The target is 4a-hydroxytetrahydrobiopterin dehydratase from Haptophyta, or one domain of it: MPALPRWQLSEDNKLIRTRFVARDWAAAMRFFNGVSAIAEAEGHHPDLHLTNFREVSVELSTHAIGGLSLPDLVLAAKIDAIDVPLSAKWLKSPEGQPYASTPKTACPAAAD

The starting design is a 75-residue minibinder: PLTARERFERWERHLARVKRGEKLSREEERLMSSDAKKVIRASLKALGIEPTPELVEEIRRNQAEFARRLLRAHQ

Co-folded model of the target and the binder:
Amino acid sequence: MPALPRWQLSEDNKLIRTRFVARDWAAAMRFFNGVSAIAEAEGHHPDLHLTNFREVSVELSTHAIGGLSLPDLVLAAKIDAIDVPLSAKWLKSPEGQPYASTPKTACPAAAD
Amino acid sequence: PLTARERFERWERHLARVKRGEKLSREEERLMSSDAKKVIRASLKALGIEPTPELVEEIRRNQAEFARRLLRAHQ
Repeated sequence: MPALPRWQLSEDNKLIRTRFVARDWAAAMRFFNGVSAIAEAEGHHPDLHLTNFREVSVELSTHAIGGLSLPDLVLAAKIDAIDVPLSAKWLKSPEGQPYASTPKTACPAAAD
Repeated sequence: PLTARERFERWERHLARVKRGEKLSREEERLMSSDAKKVIRASLKALGIEPTPELVEEIRRNQAEFARRLLRAHQ
């Protein structure tokens, strides 16, 4: 059976989100620092969530227009390129399978 | 035909001009719209999101509205 996608569209089509369990707190924080650098370079900033010290989620939307725009997709693709150590146990779960079995995506907006 | 990357680069060049307050020609606006639609479709596929025609068009309209707001901000 195919794994769930790494990015999921909200029911109202207004945002996309990804969620994963990092290996530890330090991995989660390094991921956020990577996202920060991308967000500053692109001039577009996601919502970032950290719970239970290593459970990470990222939400992208364009608040000025109340929905998704191309910068949201660009940022998601660039965030996907960040190399982050993930919980080995979580990677074996159904939720983690997309992060274990799917190669990082070369989005045309982010790279060749 | 242009690759998706080439369309994204062309779209970025047009957007940069809009951000500077330049007015695009009608042809340039049509190219920007066409490039945006194709890049949106390819990007959704890369992210694992089904690029239904309705979703692609919704995002394209949102992008066009964003560009119009940038133009108004420079007037």

The site is largely nonpolar, comprising the target's helical Leu70, Leu73 and Val74, strand residues Trp7 and Leu9, and loops around Ile65 and Pro108. The binder meets it with three helices. All structures and binding effects here are computed rather than measured. Each variant is compared with the parent sequence, the best design so far, and only predicted improvements are carried forward.

Would the binder be predicted to bind better or worse after Ala4Trp/Leu44Ser? Far worse. Binder Ala4 rests on target Pro108 and binder Leu44 on target Leu73. Neither replacement holds a contact, and the pose shifts. Added bulk or lost nonpolar packing could be responsible.

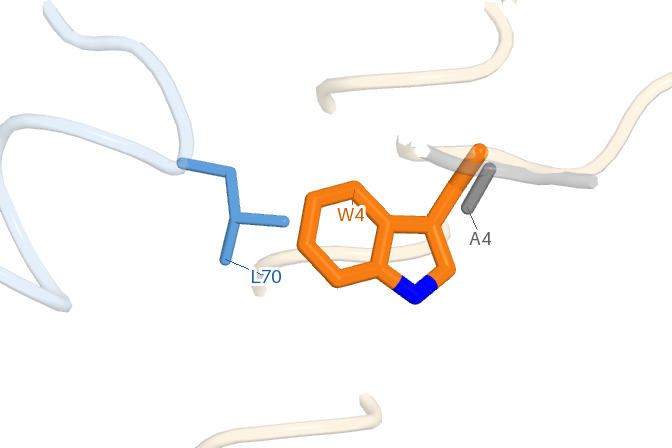
Ala4Trp with target Leu70, the old binder overlaid on the new pose (old side chain gray, new orange, target blue). Dashes in these pictures mark polar contacts in a single prediction; the description keeps to bonds found in a majority of the models.

Might Leu47Ile/Arg69Tyr make this a weaker binder in the prediction? Not weaker, just about equivalent. Binder residue 47 trades target Leu73 for Ala77, while binder residue 69 swaps a hydrogen bond to the target's Ala64 backbone for packing there.

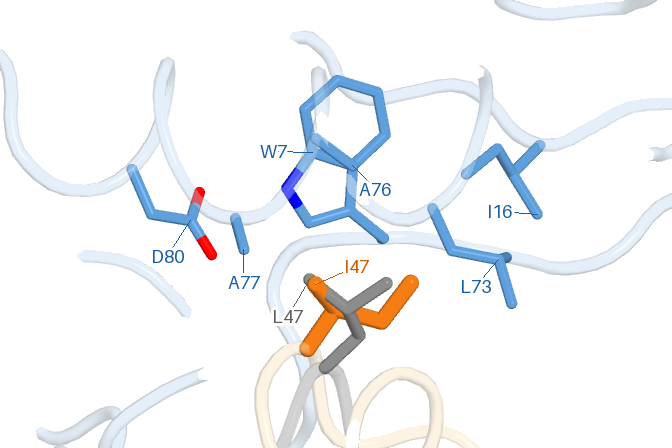
Leu47Ile with target Trp7, Leu73, Ala76 and Ala77.

True or false: Ser43Tyr/Leu55Ile is expected to bind less tightly than the parent sequence? False; predicted binding is roughly equal. The tyrosine reaches beyond target Leu73 to Val74, Ala77, Cys107 and Pro108, and the isoleucine keeps target Leu9 and Asn13. Losses elsewhere may offset the wider contact.

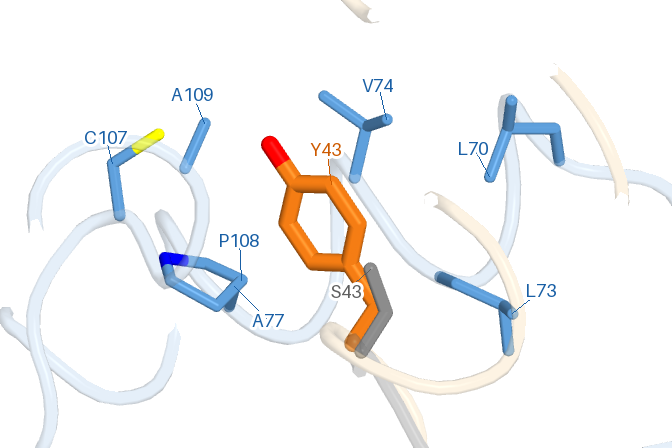
Ser43Tyr with target Leu73, Val74, Ala77 and Pro108.

Will the modelled target be bound less tightly after Ala46Tyr/Phe66Leu? No, tighter binding is predicted, and both changes join the parent sequence. Binder Ala46 meets only target Thr105 and Cys107, whereas tyrosine also covers Ala77, Asp80, Ala106 and Pro108, hydrogen bonding to Asp80 and the Thr105 backbone. Binder Leu66 settles against target Thr62 and Ile65, where phenylalanine only grazes Ile65. Either change could supply the gain.

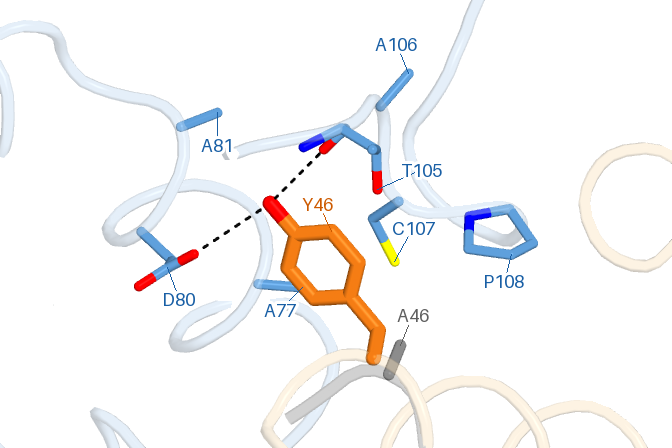
Ala46Tyr with target Ala77, Asp80, Thr105 and Pro108.

Should Glu58Lys/Arg69Tyr go into an affinity-maturation round? No; it is predicted to undermine binding. The binder loses hydrogen bonds to target Asn13 and the Ala64 backbone. Since an earlier variant tolerates Arg69Tyr, the charge reversal at 58 is the likelier cause.

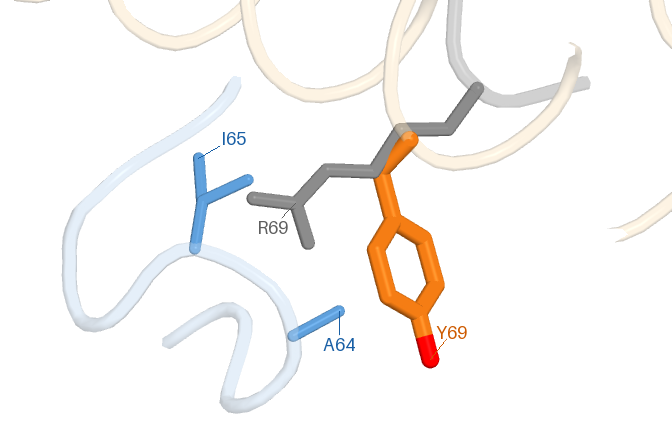
Arg69Tyr with target Ala64 and Ile65.

Would computed binding be better or worse after Tyr46Phe/Glu58Tyr? Neither, it should be similar. Both binder positions lose their hydrogen bonds, but the phenylalanine still covers target Ala77, Asp80, Thr105 and Pro108, and the new tyrosine leans on target Asn13. Ring packing at 46 may therefore matter more than the hydroxyl.

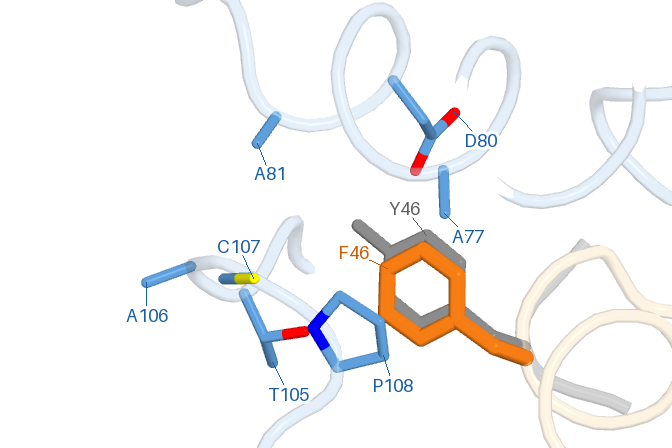
Tyr46Phe with target Ala77, Asp80, Thr105 and Pro108.

Could you tell me whether Arg5Gln/Phe8Lys weakens predicted binding? Yes, it does. Binder residue 5 stays marginal, while binder residue 8 gives up target Leu70 and brings a positive charge near target Lys78. Repulsion and the missing ring plausibly explain the drop.

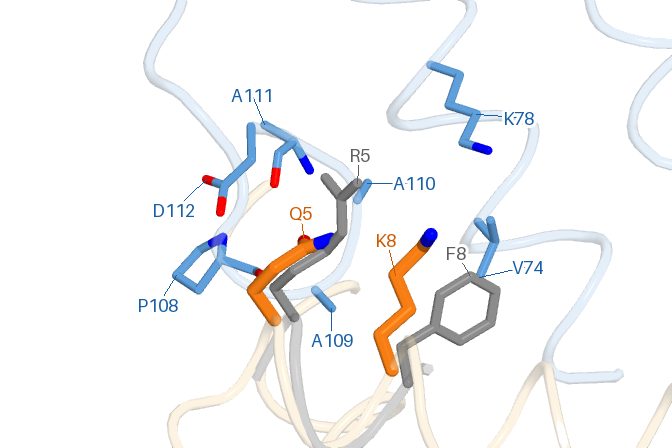
Arg5Gln/Phe8Lys with target Val74, Lys78 and Ala109.

True or false: Ile59Thr/Asn62Phe is modelled to bind less tightly than the parent sequence? True, far less, and no reliable complex emerges. In the parent sequence, binder Ile59 lies against target Leu68, Ser69 and Leu73, and binder Asn62 hydrogen bonds to the target's Leu68 backbone. Threonine is smaller and more polar, and a phenyl ring cannot make that bond, so either may hurt.

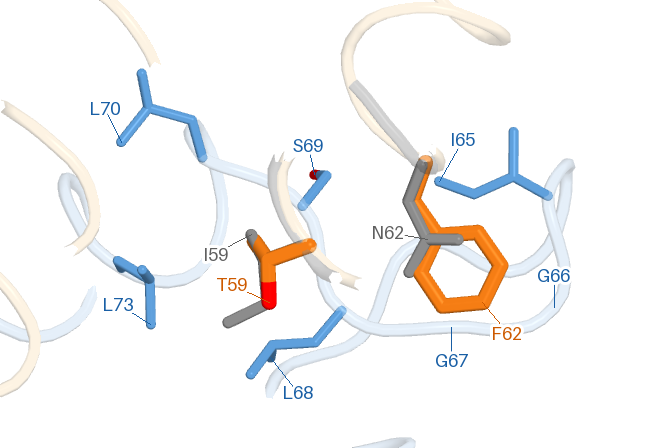
Ile59Thr/Asn62Phe with target Ile65, Leu68, Ser69 and Leu73.

Will the predicted hold on the target loosen after Ala36Leu/Ile40Val? No, it stays about as tight. Binder residue 36 only skims target Leu70 either way, and the shorter valine draws back from target Leu70 and Leu73, suggesting that this packing is dispensable.

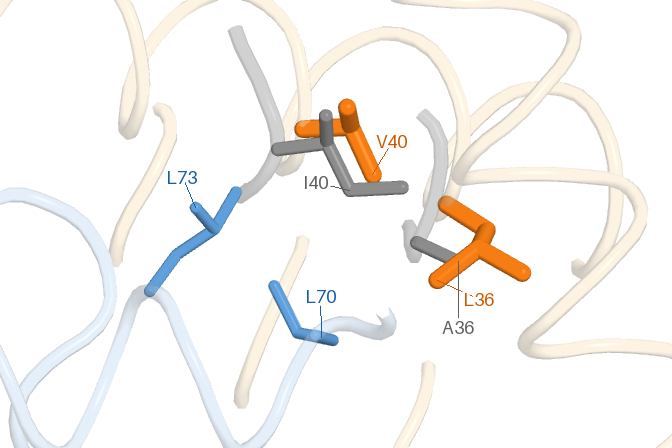
Ala36Leu/Ile40Val with target Leu70 and Leu73.

Does Ile49Val/Leu55Ile belong in a maturation round? It is optional; computed binding seems unaffected. The valine keeps target Leu9 but loses Ile16, and the isoleucine retains target Leu9 and Asn13. This patch apparently accepts similar aliphatic side chains.

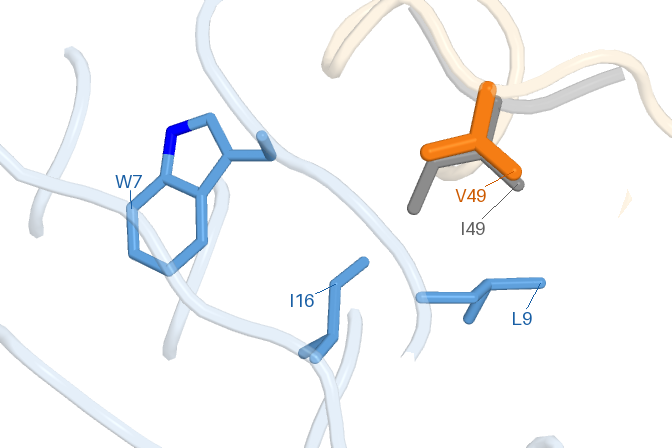
Ile49Val with target Trp7, Leu9 and Ile16.

Would Arg5Lys/Leu47Phe be expected to bind better or worse? Neither; the prediction is similar. The lysine engages target Pro108, Ala111 and Asp112, which arginine only brushes, and the phenylalanine exchanges target Leu73 for Ile16. The new contacts bring no clear benefit.

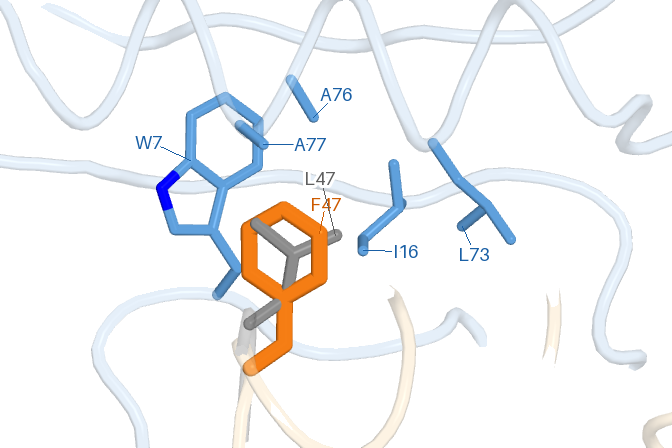
Leu47Phe with target Trp7, Ile16, Leu73 and Ala76.

Does Leu47Phe/Ile59Gln make for a weaker binder in the model? Yes, a far weaker one is predicted, with no dependable placement on the target. The preceding variant tolerates Leu47Phe, so suspicion falls on the polar glutamine, which replaces an isoleucine seated against target Leu68, Ser69 and Leu73.

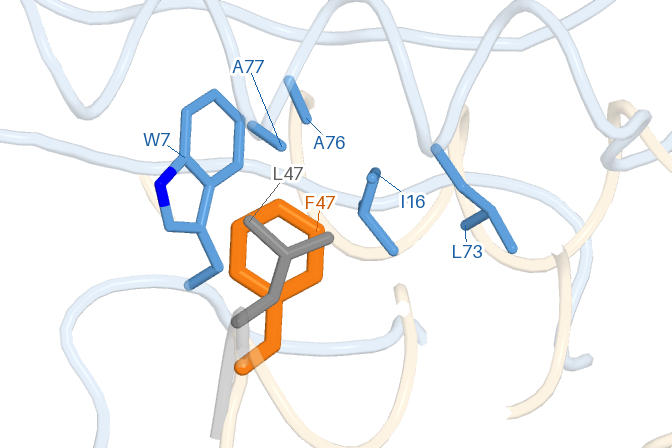
Leu47Phe, overlaid on the parent sequence's pose, with target Trp7, Ile16 and Leu73.

True or false: binder changes Glu65Pro/Leu70Val loosen predicted binding? False; they tighten it, and both enter the parent sequence. Binder Glu65 only grazes target Ile65, and neither new residue holds a target contact. Elsewhere, the binder's Phe8, Ala36 and Glu58 gain packing while its Leu47 and Ile59 lose some. The effect may be indirect, as the contacts do not explain it.

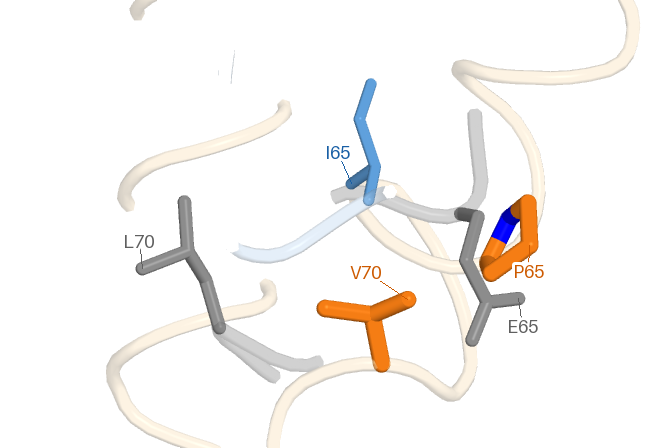
Binder Glu65Pro/Leu70Val with target Ile65.

Will the modelled target be held less tightly after Leu44His/Gln63Asn? Yes, far less, and no convincing complex is predicted. Binder Gln63 hydrogen bonds to the backbone of target Leu68 and Leu70, which the shorter asparagine may not reach. Binder Leu44 now only brushes target Leu73, but both variants replacing it fare badly, so it may contribute too.

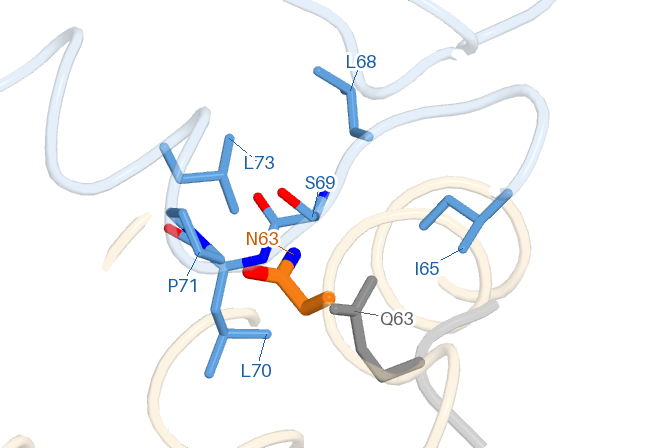
Gln63Asn, overlaid on the parent sequence's pose, with target Leu68, Ser69 and Leu70.

Should Ala4Leu/Ser43Gln go into affinity maturation? No; predicted binding falls sharply. Binder residue 4 stays on target Pro108. The glutamine adds hydrogen bonds to the backbone of target Leu73 and Ala109, but the binder's Phe8, Ala36 and Tyr46 each lose a contact. The new bonds may come at the expense of the surrounding fit.

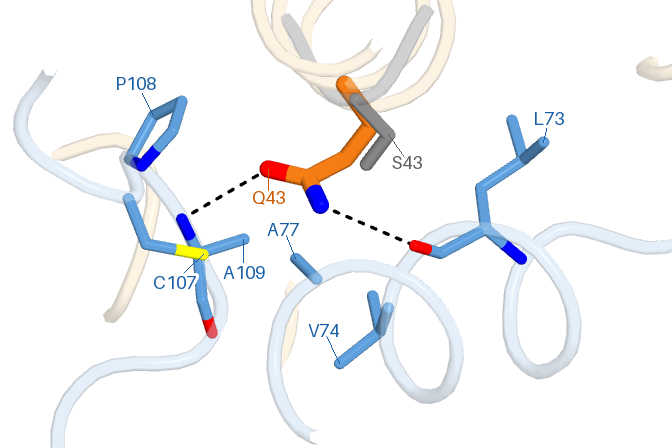
Ser43Gln with target Leu73, Val74 and Ala109.

Would modelled binding be better or worse after Ala4Leu/Ile40Gly? Neither, it should be similar. The leucine again meets target Pro108, while glycine gives up most of the packing against target Leu70 and Leu73. Tolerance of Ala4Leu here points to Ser43Gln as the previous variant's likelier problem.

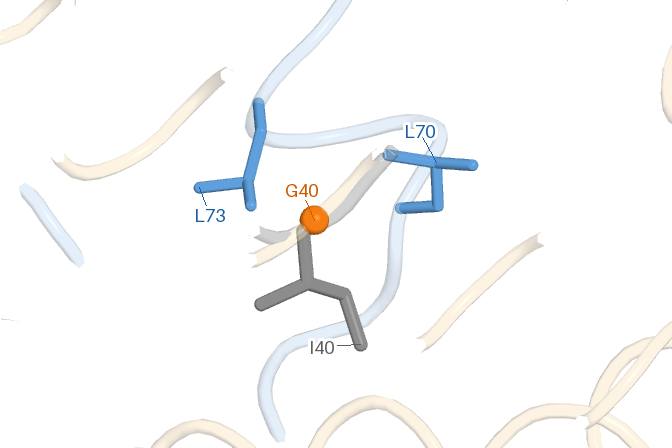
Ile40Gly with target Leu70 and Leu73.

Might Met32Tyr/Leu71Arg weaken predicted binding? Yes, greatly. Neither binder position keeps a target contact before or after. Packing shifts elsewhere, including at binder Phe8 and Ala36, but the contacts leave so large a loss unexplained.

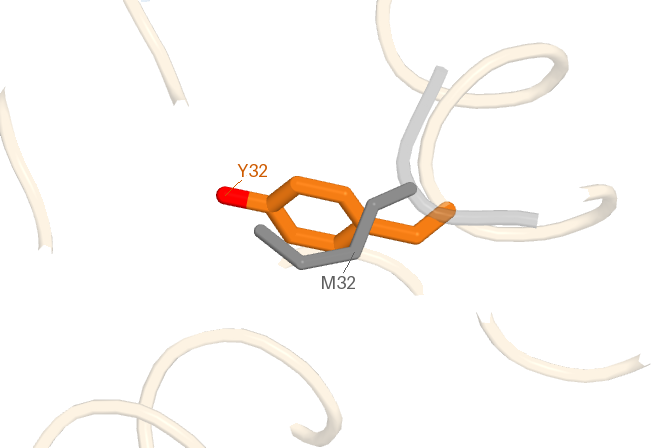
Met32Tyr, with no target residue near enough to draw.

The best design overall carries Ala46Tyr/Glu65Pro/Phe66Leu/Leu70Val, has a confidently modelled interface and is predicted to bind better than the start: PLTARERFERWERHLARVKRGEKLSREEERLMSSDAKKVIRASLKYLGIEPTPELVEEIRRNQAPLARRVLRAHQ

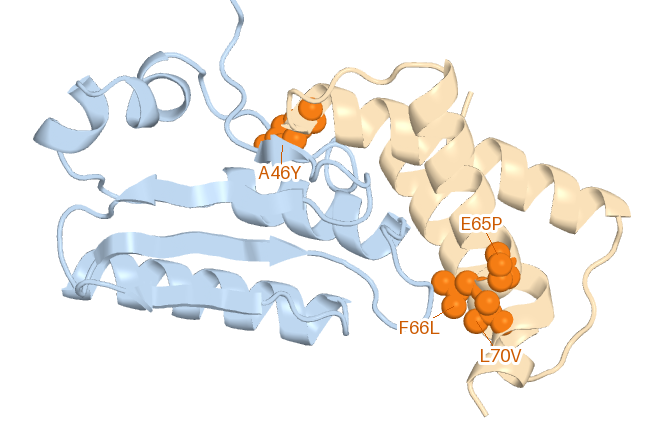
The final complex, with the target pale blue, the binder pale orange and the changed side chains as orange spheres.

What does this target want from a binder? The predictions favor nonpolar cover for the target's Leu70, Pro71 and Val74, led by binder Phe8 and Trp11, and for its Trp7 and Leu9, where binder positions 47, 49 and 55 accept other hydrophobic residues. They favor an aromatic ring at binder 46, between target Ala77 and Pro108, together with binder Leu66 against target Ile65. Binder Pro65 and Val70 are likewise supported only as a pair. Binder Gln63, which bonds to the target backbone, seems worth keeping, as do binder Leu44, Ile59 and Asn62, despite little contact in the final complex. Binder position 40 can shrink.

The predictions discourage lysine at binder 8 or 58, polar residues at 44 or 59, glutamine at 43, and Met32Tyr/Leu71Arg, though each warning rests on paired changes. Extra contacts alone do not reliably improve predicted binding.